The target is a bacterial DUSAM domain-containing protein: MNPPDWSPLLDLARHVLREDAPLTLSDDVRALLLQTAAEVAVSDAASALQTDAGALALLRECARRITDGSNRLTDALHRMWKLQRQGDWDGARQEMRDVLAVEVVPFYRDLATEQLDGMNEDP

The starting binder is a nanobody, numbered sequentially along its chain: EVQLVESGGGLVQPGGSLRLSCAASGFAFNFYLMSWVRQAPGKGLEWIGVIGYYGDAEYNPSLKSLVTISRDNSKNTLYLQMNSLRAEDTATYYCARVKLTAGGPGVGGLDIWGQGTTVTVSS

Computed backbone of the complex, before any changes:
Amino acid sequence: MNPPDWSPLLDLARHVLREDAPLTLSDDVRALLLQTAAEVAVSDAASALQTDAGALALLRECARRITDGSNRLTDALHRMWKLQRQGDWDGARQEMRDVLAVEVVPFYRDLATEQLDGMNEDP
Amino acid sequence: EVQLVESGGGLVQPGGSLRLSCAASGFAFNFYLMSWVRQAPGKGLEWIGVIGYYGDAEYNPSLKSLVTISRDNSKNTLYLQMNSLRAEDTATYYCARVKLTAGGPGVGGLDIWGQGTTVTVSS
Repeated sequence: MNPPDWSPLLDLARHVLREDAPLTLSDDVRALLLQTAAEVAVSDAASALQTDAGALALLRECARRITDGSNRLTDALHRMWKLQRQGDWDGARQEMRDVLAVEVVPFYRDLATEQLDGMNEDP
Repeated sequence: EVQLVESGGGLVQPGGSLRLSCAASGFAFNFYLMSWVRQAPGKGLEWIGVIGYYGDAEYNPSLKSLVTISRDNSKNTLYLQMNSLRAEDTATYYCARVKLTAGGPGVGGLDIWGQGTTVTVSS
């Protein structure tokens, strides 16, 4: 399964949120926001898009989930690798369980589950 | 659909340098440890090293002075820089993805392999 391509959403977020460009809700931008919201598990995207403030909040939340999830998973994977090198397989498994306890984005959850499933047998 | 494709191999004179590339597709490259392995003609597999999620690498001590592993997560690409090449460095060079369940990033811990790229060091 190919990873989601979130570059268009993150580029839009950078232009609107960091560079103060207006959020113009063309058909393409609406489709992008709806598709990304589904991928990051935001359930109220269509309702949010009925107002300019709602659309901006949706863009911000999607970008936050993508960025925070990526950083959380990468940090957890890094700690997990250190624990594995120390022979602490219980601690390594716990790093992935801790991600799953807070992560809502399906792609990040699937990666954490894959890593955890790979460690469910004692070495 | 998961693929690793090595390139950059070829004929090089002793003392020369060469940079190999490994293009990754079909998986979220930045969330995986990645490794290089080589096999000289008629010999077994020799582990070169592994690179972490933040670009920190660990090397086979016998090769540490000859090689540098790097990655560019924005391009889904793994690199192997080789310097001061000798005839004994003639080999097929493979990139590989690390399988965490095999007790670490060594040769037995690699689940997806490229087809390899051949480096020949000869006068």

All structures and binding changes here are a model's predictions, not measurements.

Carrying threonine in place of Leu33, arginine in place of Asp56 and tyrosine in place of Arg97, the binder was predicted to attach far less firmly. Leu33 had rested against the target's Trp81, with Asp56 nearby and Arg97 making no lasting contact. The mutant could not be placed reliably, so the cause stayed unclear, and the start remained the working design.

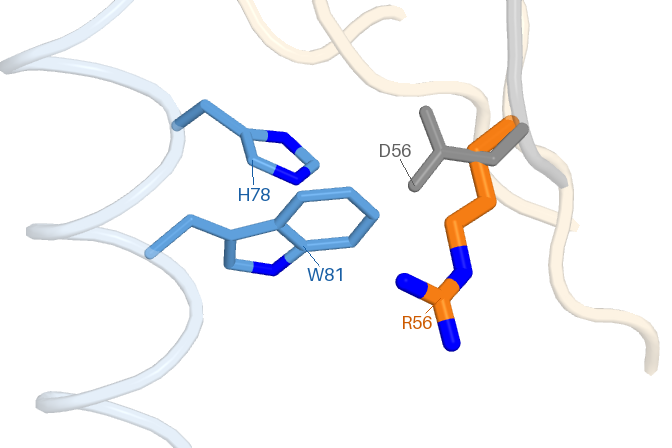
Arginine in place of Asp56, overlaid on the earlier pose near target His78 and Trp81, with the old side chain gray, the new orange and target residues blue. Here and below, any dashes link polar atoms that lie close in one sampled model; the text follows the consensus of the predictions, so the two can differ.

For predicted binding, proline in place of Leu100 was beneficial. This CDR3 position kept its packing against the target's Gln115 and gained a backbone hydrogen bond to Gln84, perhaps because proline's ring held the loop in a suitable shape. The mutant became the working design.

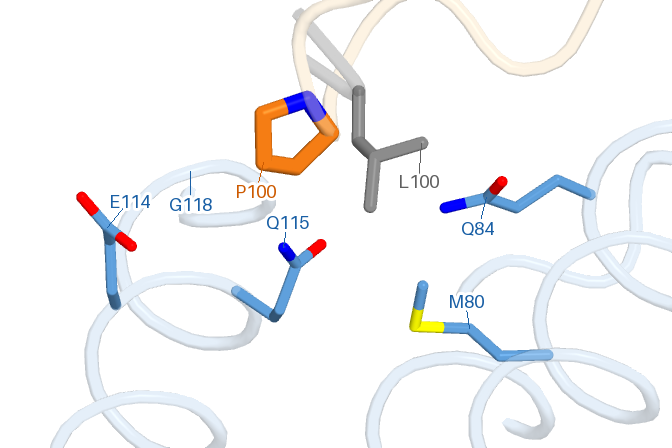
Proline in place of Leu100, with target Gln84, Glu114 and Gln115.

The computed effect of glutamate in place of Tyr54, serine in place of Pro100 and valine in place of Thr101 was positive, and all three were kept. Locally, that was hard to explain: Glu54 still touched the target's His78 but traded hydrogen bonds to Asp75 for a meeting of like charges, and Ser100 lost proline's contacts. Compensation may have come from Val101, which moved from target Gly118 and Met119 to Gln84, or from the binder's Val50 newly packing against Trp81 and its Asp56 forming a salt bridge with Arg85.

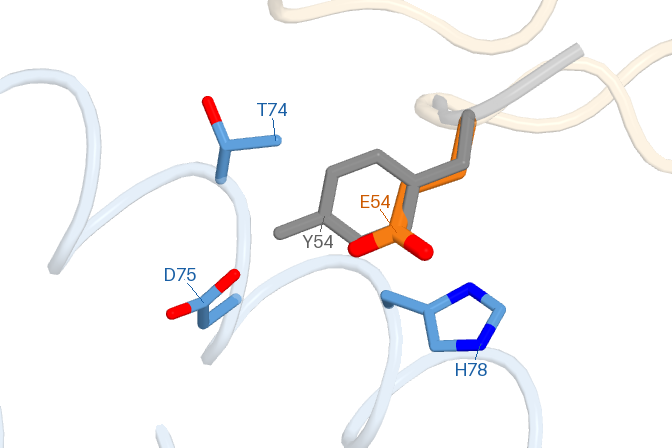
Glutamate in place of Tyr54, with target Thr74, Asp75 and His78.

With aspartate in place of Gly52, phenylalanine in place of Tyr53 and tyrosine in place of Glu58, the target was expected to be held far more weakly. No dependable complex emerged. Losing Glu58's salt bridge to target Arg85, or crowding Trp81 where glycine had left room, could have contributed.

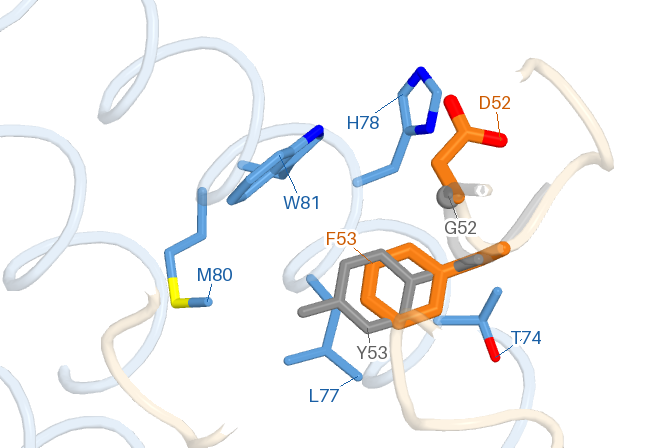
Phenylalanine in place of Tyr53 and aspartate in place of Gly52, with target Leu77, His78 and Trp81.

The mutant with methionine in place of Phe31, serine in place of Glu54 and aspartate in place of Ala102 was predicted to bind far less avidly than the working design. Its placement was uncertain. Phe31 had nestled among the target's Ser70, Leu73, Leu77, Tyr108 and Leu111, a largely hydrophobic patch that flexible methionine might fill poorly, though the other mutations also put contacts with target His78 and Pro123 at risk.

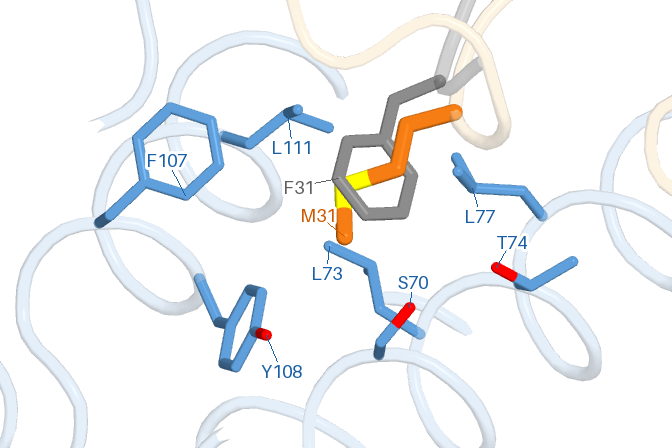
Methionine in place of Phe31, with target Leu73, Leu77, Tyr108 and Leu111.

Given arginine in place of Gly52, threonine in place of Glu54 and histidine in place of Glu58, the binder was modelled as attaching far less firmly. It found no convincing position. Adding a bulky positive residue while removing two acids plausibly suited the surface around the target's Arg85 badly.

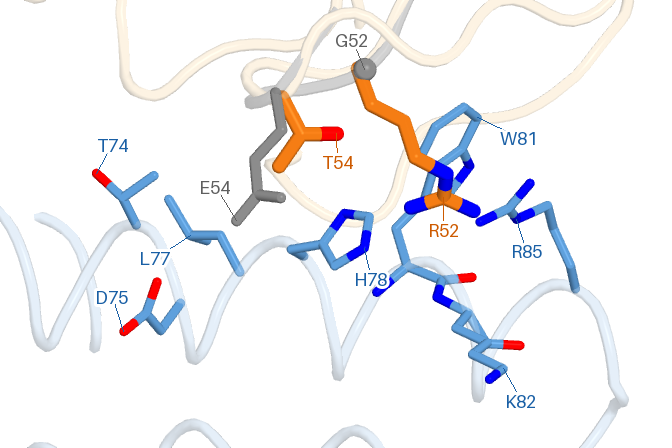
Threonine in place of Glu54 and arginine in place of Gly52, overlaid on the earlier pose near target His78, Trp81 and Arg85.

As far as predicted binding went, phenylalanine in place of Ala28, proline in place of Tyr53 and alanine in place of Val101 were highly detrimental. The old residues had touched the target's Phe107, its Leu77 and His78, and its Gln84, respectively. With all three binding loops altered and no trustworthy structure, no single mutation could be blamed.

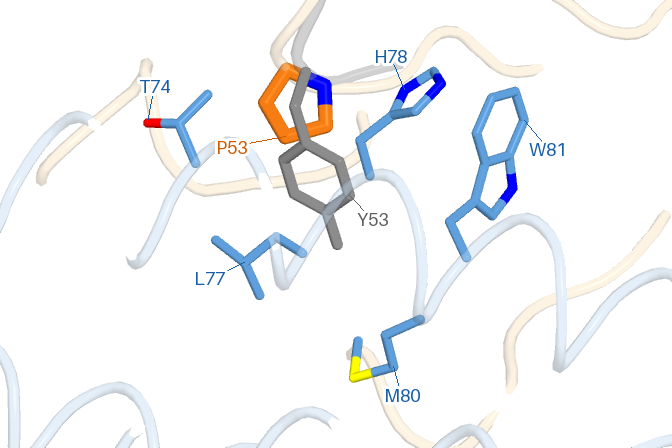
Proline in place of Tyr53, with target Leu77, His78 and Trp81.

The modelled effect of tyrosine in place of Ile51, valine in place of Tyr53 and histidine in place of Val101 was strongly negative. Val53 still reached target Leu77 and His78, Tyr51 found no stable partner, and His101 left Gln84 for Gly118 and Met119. The binder shifted and its Asp56 lost the salt bridge to Arg85, which may have outweighed the new packing.

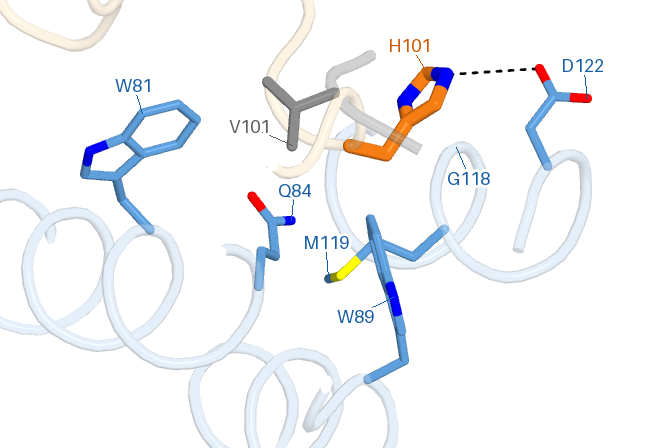
Histidine in place of Val101, with target Gln84, Gly118 and Met119.

With glutamine in place of Asn30, proline in place of Ser100 and glycine in place of Val101, the target was predicted to be held more tightly. The longer Gln30 hydrogen-bonded to the target's Ser70, which asparagine had only grazed, and Pro100 lay against Glu114 and Gln115. The binder's Gly101 and Gly103 made backbone hydrogen bonds to Gln115 and Trp81, respectively, suggesting that rigid proline beside flexible glycine helped CDR3 settle. All three mutations entered the working design.

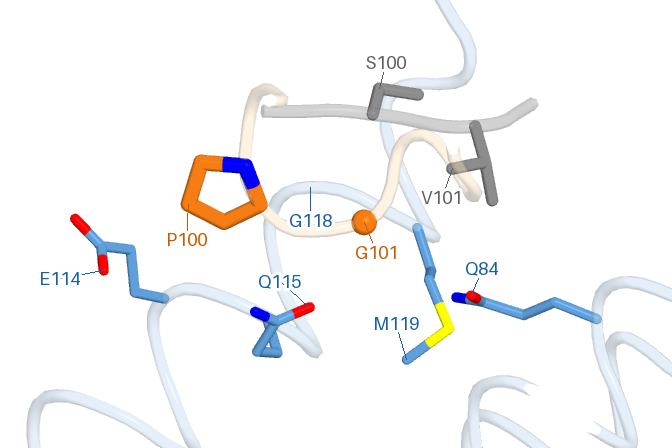
Glycine in place of Val101 and proline in place of Ser100, with the old binder overlaid on the new pose near target Glu114 and Gln115.

A mutant with phenylalanine in place of Ala28, proline in place of Tyr53 and aspartate in place of Glu58 was expected to bind far less avidly. Phe28 reached beyond the target's Phe107 to Pro3, Pro4, Trp6 and Leu111, and Asp58 kept the salt bridge to Arg85. However, binder positions 53 and 56 both lost their packing against Trp81, possibly a greater cost.

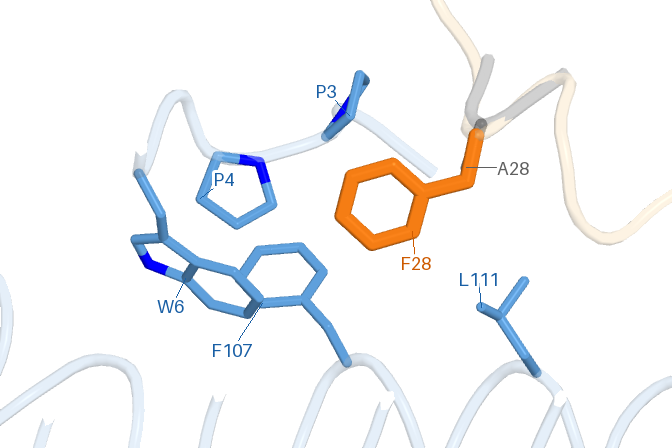
Phenylalanine in place of Ala28, with target Pro3, Pro4, Trp6 and Phe107.

Carrying serine in place of Gly26, proline in place of Tyr53 and serine in place of Asp56, the binder was predicted to attach less firmly. Position 26 still only brushed the target's N-terminus. Likelier causes lay in CDR2, where Pro53 kept target Leu77 but lost Trp81, and neutral Ser56 gave up the salt bridge to Arg85.

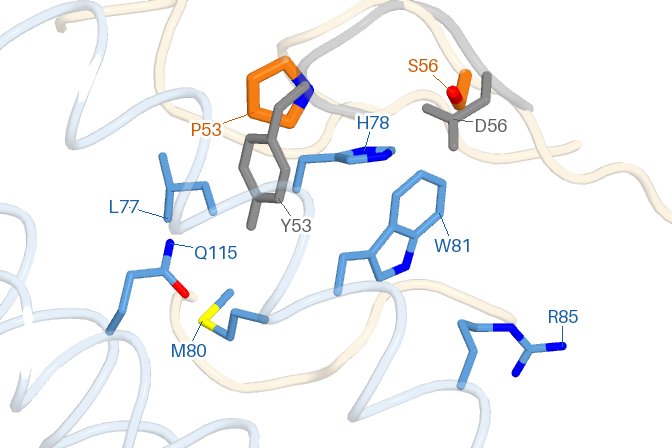
Proline in place of Tyr53 and serine in place of Asp56, with target Leu77, Trp81 and Arg85.

For computed binding, methionine in place of Leu33 was about neutral. Either hydrophobic side chain lay against the target's Trp81. Extra contacts elsewhere, including a hydrogen bond from the binder's Tyr53 to Gln115, brought no clear gain, and leucine stayed.

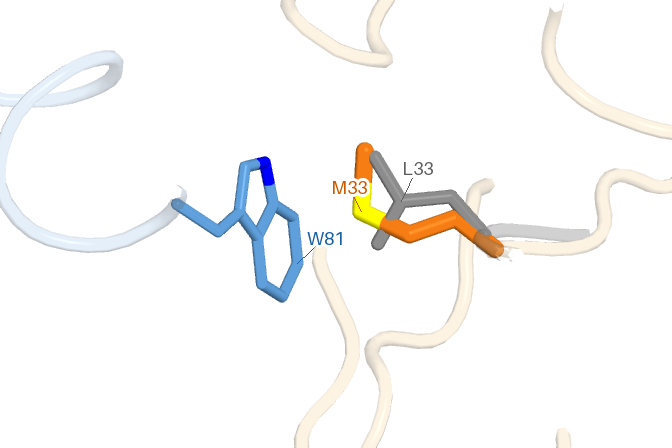
Methionine in place of Leu33, with target Trp81.

The predicted effect of tryptophan in place of Ala28, isoleucine in place of Gly52 and tyrosine in place of Glu54 was strongly negative. Trp28 spread onto the target's N-terminal residues, and Tyr54 regained its hydrogen bonds to Asp75. But Ile52 now pressed on target Trp81, while the binder's Tyr53 and Asp56 lost that ring and Asp56 lost Arg85. The added bulk may have displaced more useful contacts.

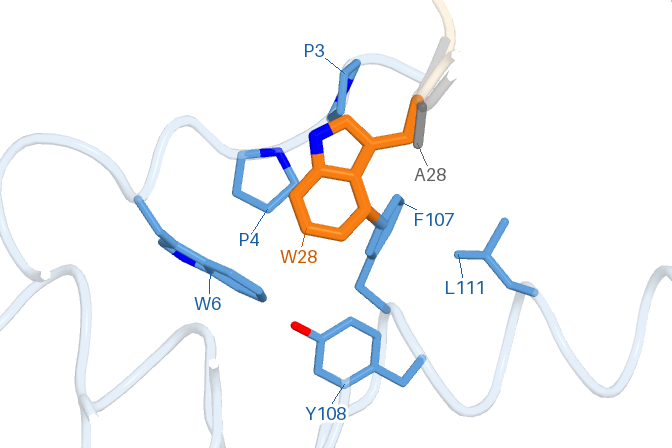
Tryptophan in place of Ala28, with target Pro3, Trp6, Phe107 and Tyr108.

With phenylalanine in place of Ala28, proline in place of Tyr53 and alanine in place of Gly101, the modelled hold on the target was far weaker. Ala101 preserved the backbone bond to target Gln115, and Phe28 again added packing. Pro53, though, scarcely reached the target, and the binder's Asp56 parted from Trp81 and Arg85, again suggesting a loosened CDR2.

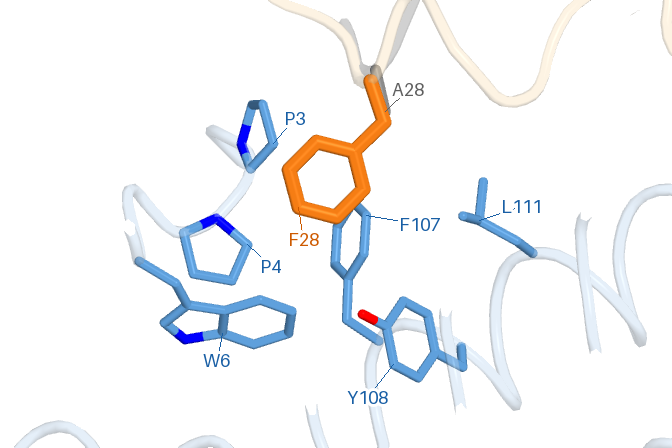
Phenylalanine in place of Ala28, with target Pro3, Pro4, Trp6 and Phe107.

The mutant with glutamine in place of Glu58 was predicted to bind about as well as the working design, and was not kept. Removing the charge erased a salt bridge to the target's Arg85. That bridge appeared dispensable, perhaps because the binder's Asp56 also paired with the arginine.

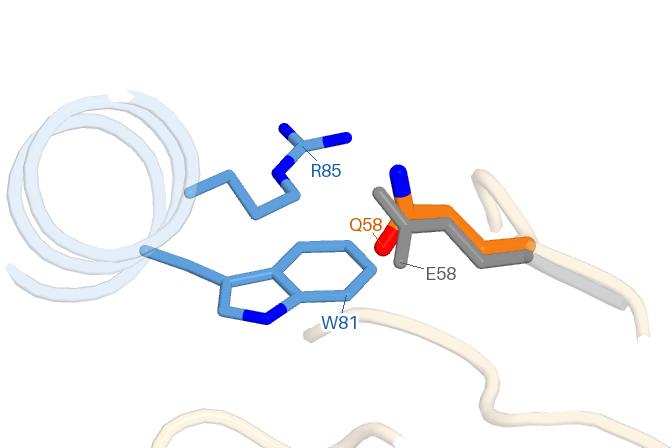
Glutamine in place of Glu58, with target Trp81 and Arg85.

Carrying phenylalanine in place of Leu33, isoleucine in place of Val50 and glutamine in place of Glu54, the binder was expected to attach far less firmly. Gln54 gained a hydrogen bond to the target's His78, and Phe33 still met Trp81. Yet the binder's Ile50 and Tyr53 came away from that tryptophan and its Asp56 lost Arg85, as though the larger side chains had upset a close fit.

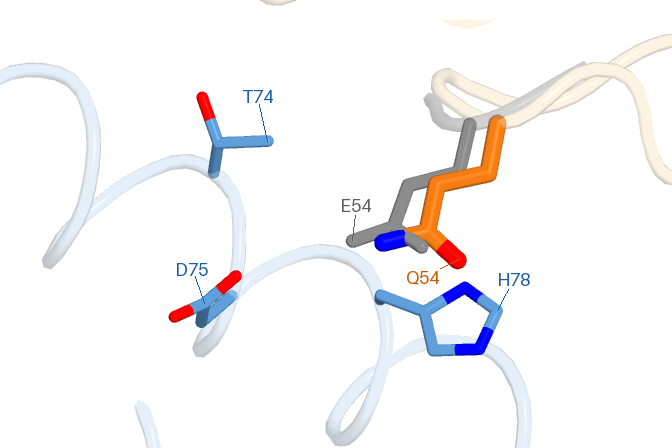
Glutamine in place of Glu54, with target Thr74, Asp75 and His78.

The best design overall, predicted to bind far better than the start, had glutamine in place of Asn30, glutamate in place of Tyr54, proline in place of Leu100 and glycine in place of Thr101: EVQLVESGGGLVQPGGSLRLSCAASGFAFQFYLMSWVRQAPGKGLEWIGVIGYEGDAEYNPSLKSLVTISRDNSKNTLYLQMNSLRAEDTATYYCARVKPGAGGPGVGGLDIWGQGTTVTVSS

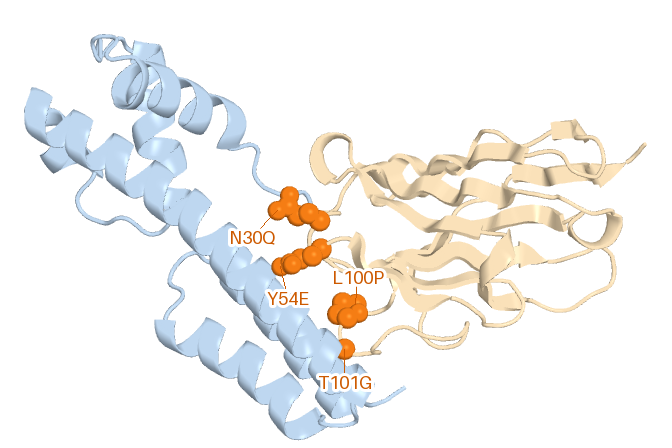
The whole complex, with the target pale blue, the binder pale orange and side chains that differ from the start as orange spheres.

The predictions favor a binder that surrounds the target's Trp81 without crowding it: leucine or methionine at 33, valine at 50, glycine at 52 and tyrosine at 53. They also favor aspartate at 56 facing target Arg85, while the charge at 58 seems optional. In CDR1, the preferred arrangement puts Phe31 in the hydrophobic patch, with Gln30 and Tyr32 hydrogen-bonding to target Ser70 and Glu114. In CDR3, it sets Pro100 and Gly101 against target Gln115.

Bulky residues at 28 or 52 and proline at 53 look best avoided, although each was tested only alongside other mutations. Added contacts elsewhere did not rescue predicted binding when CDR2 lost its fit around the target's Trp81 and Arg85.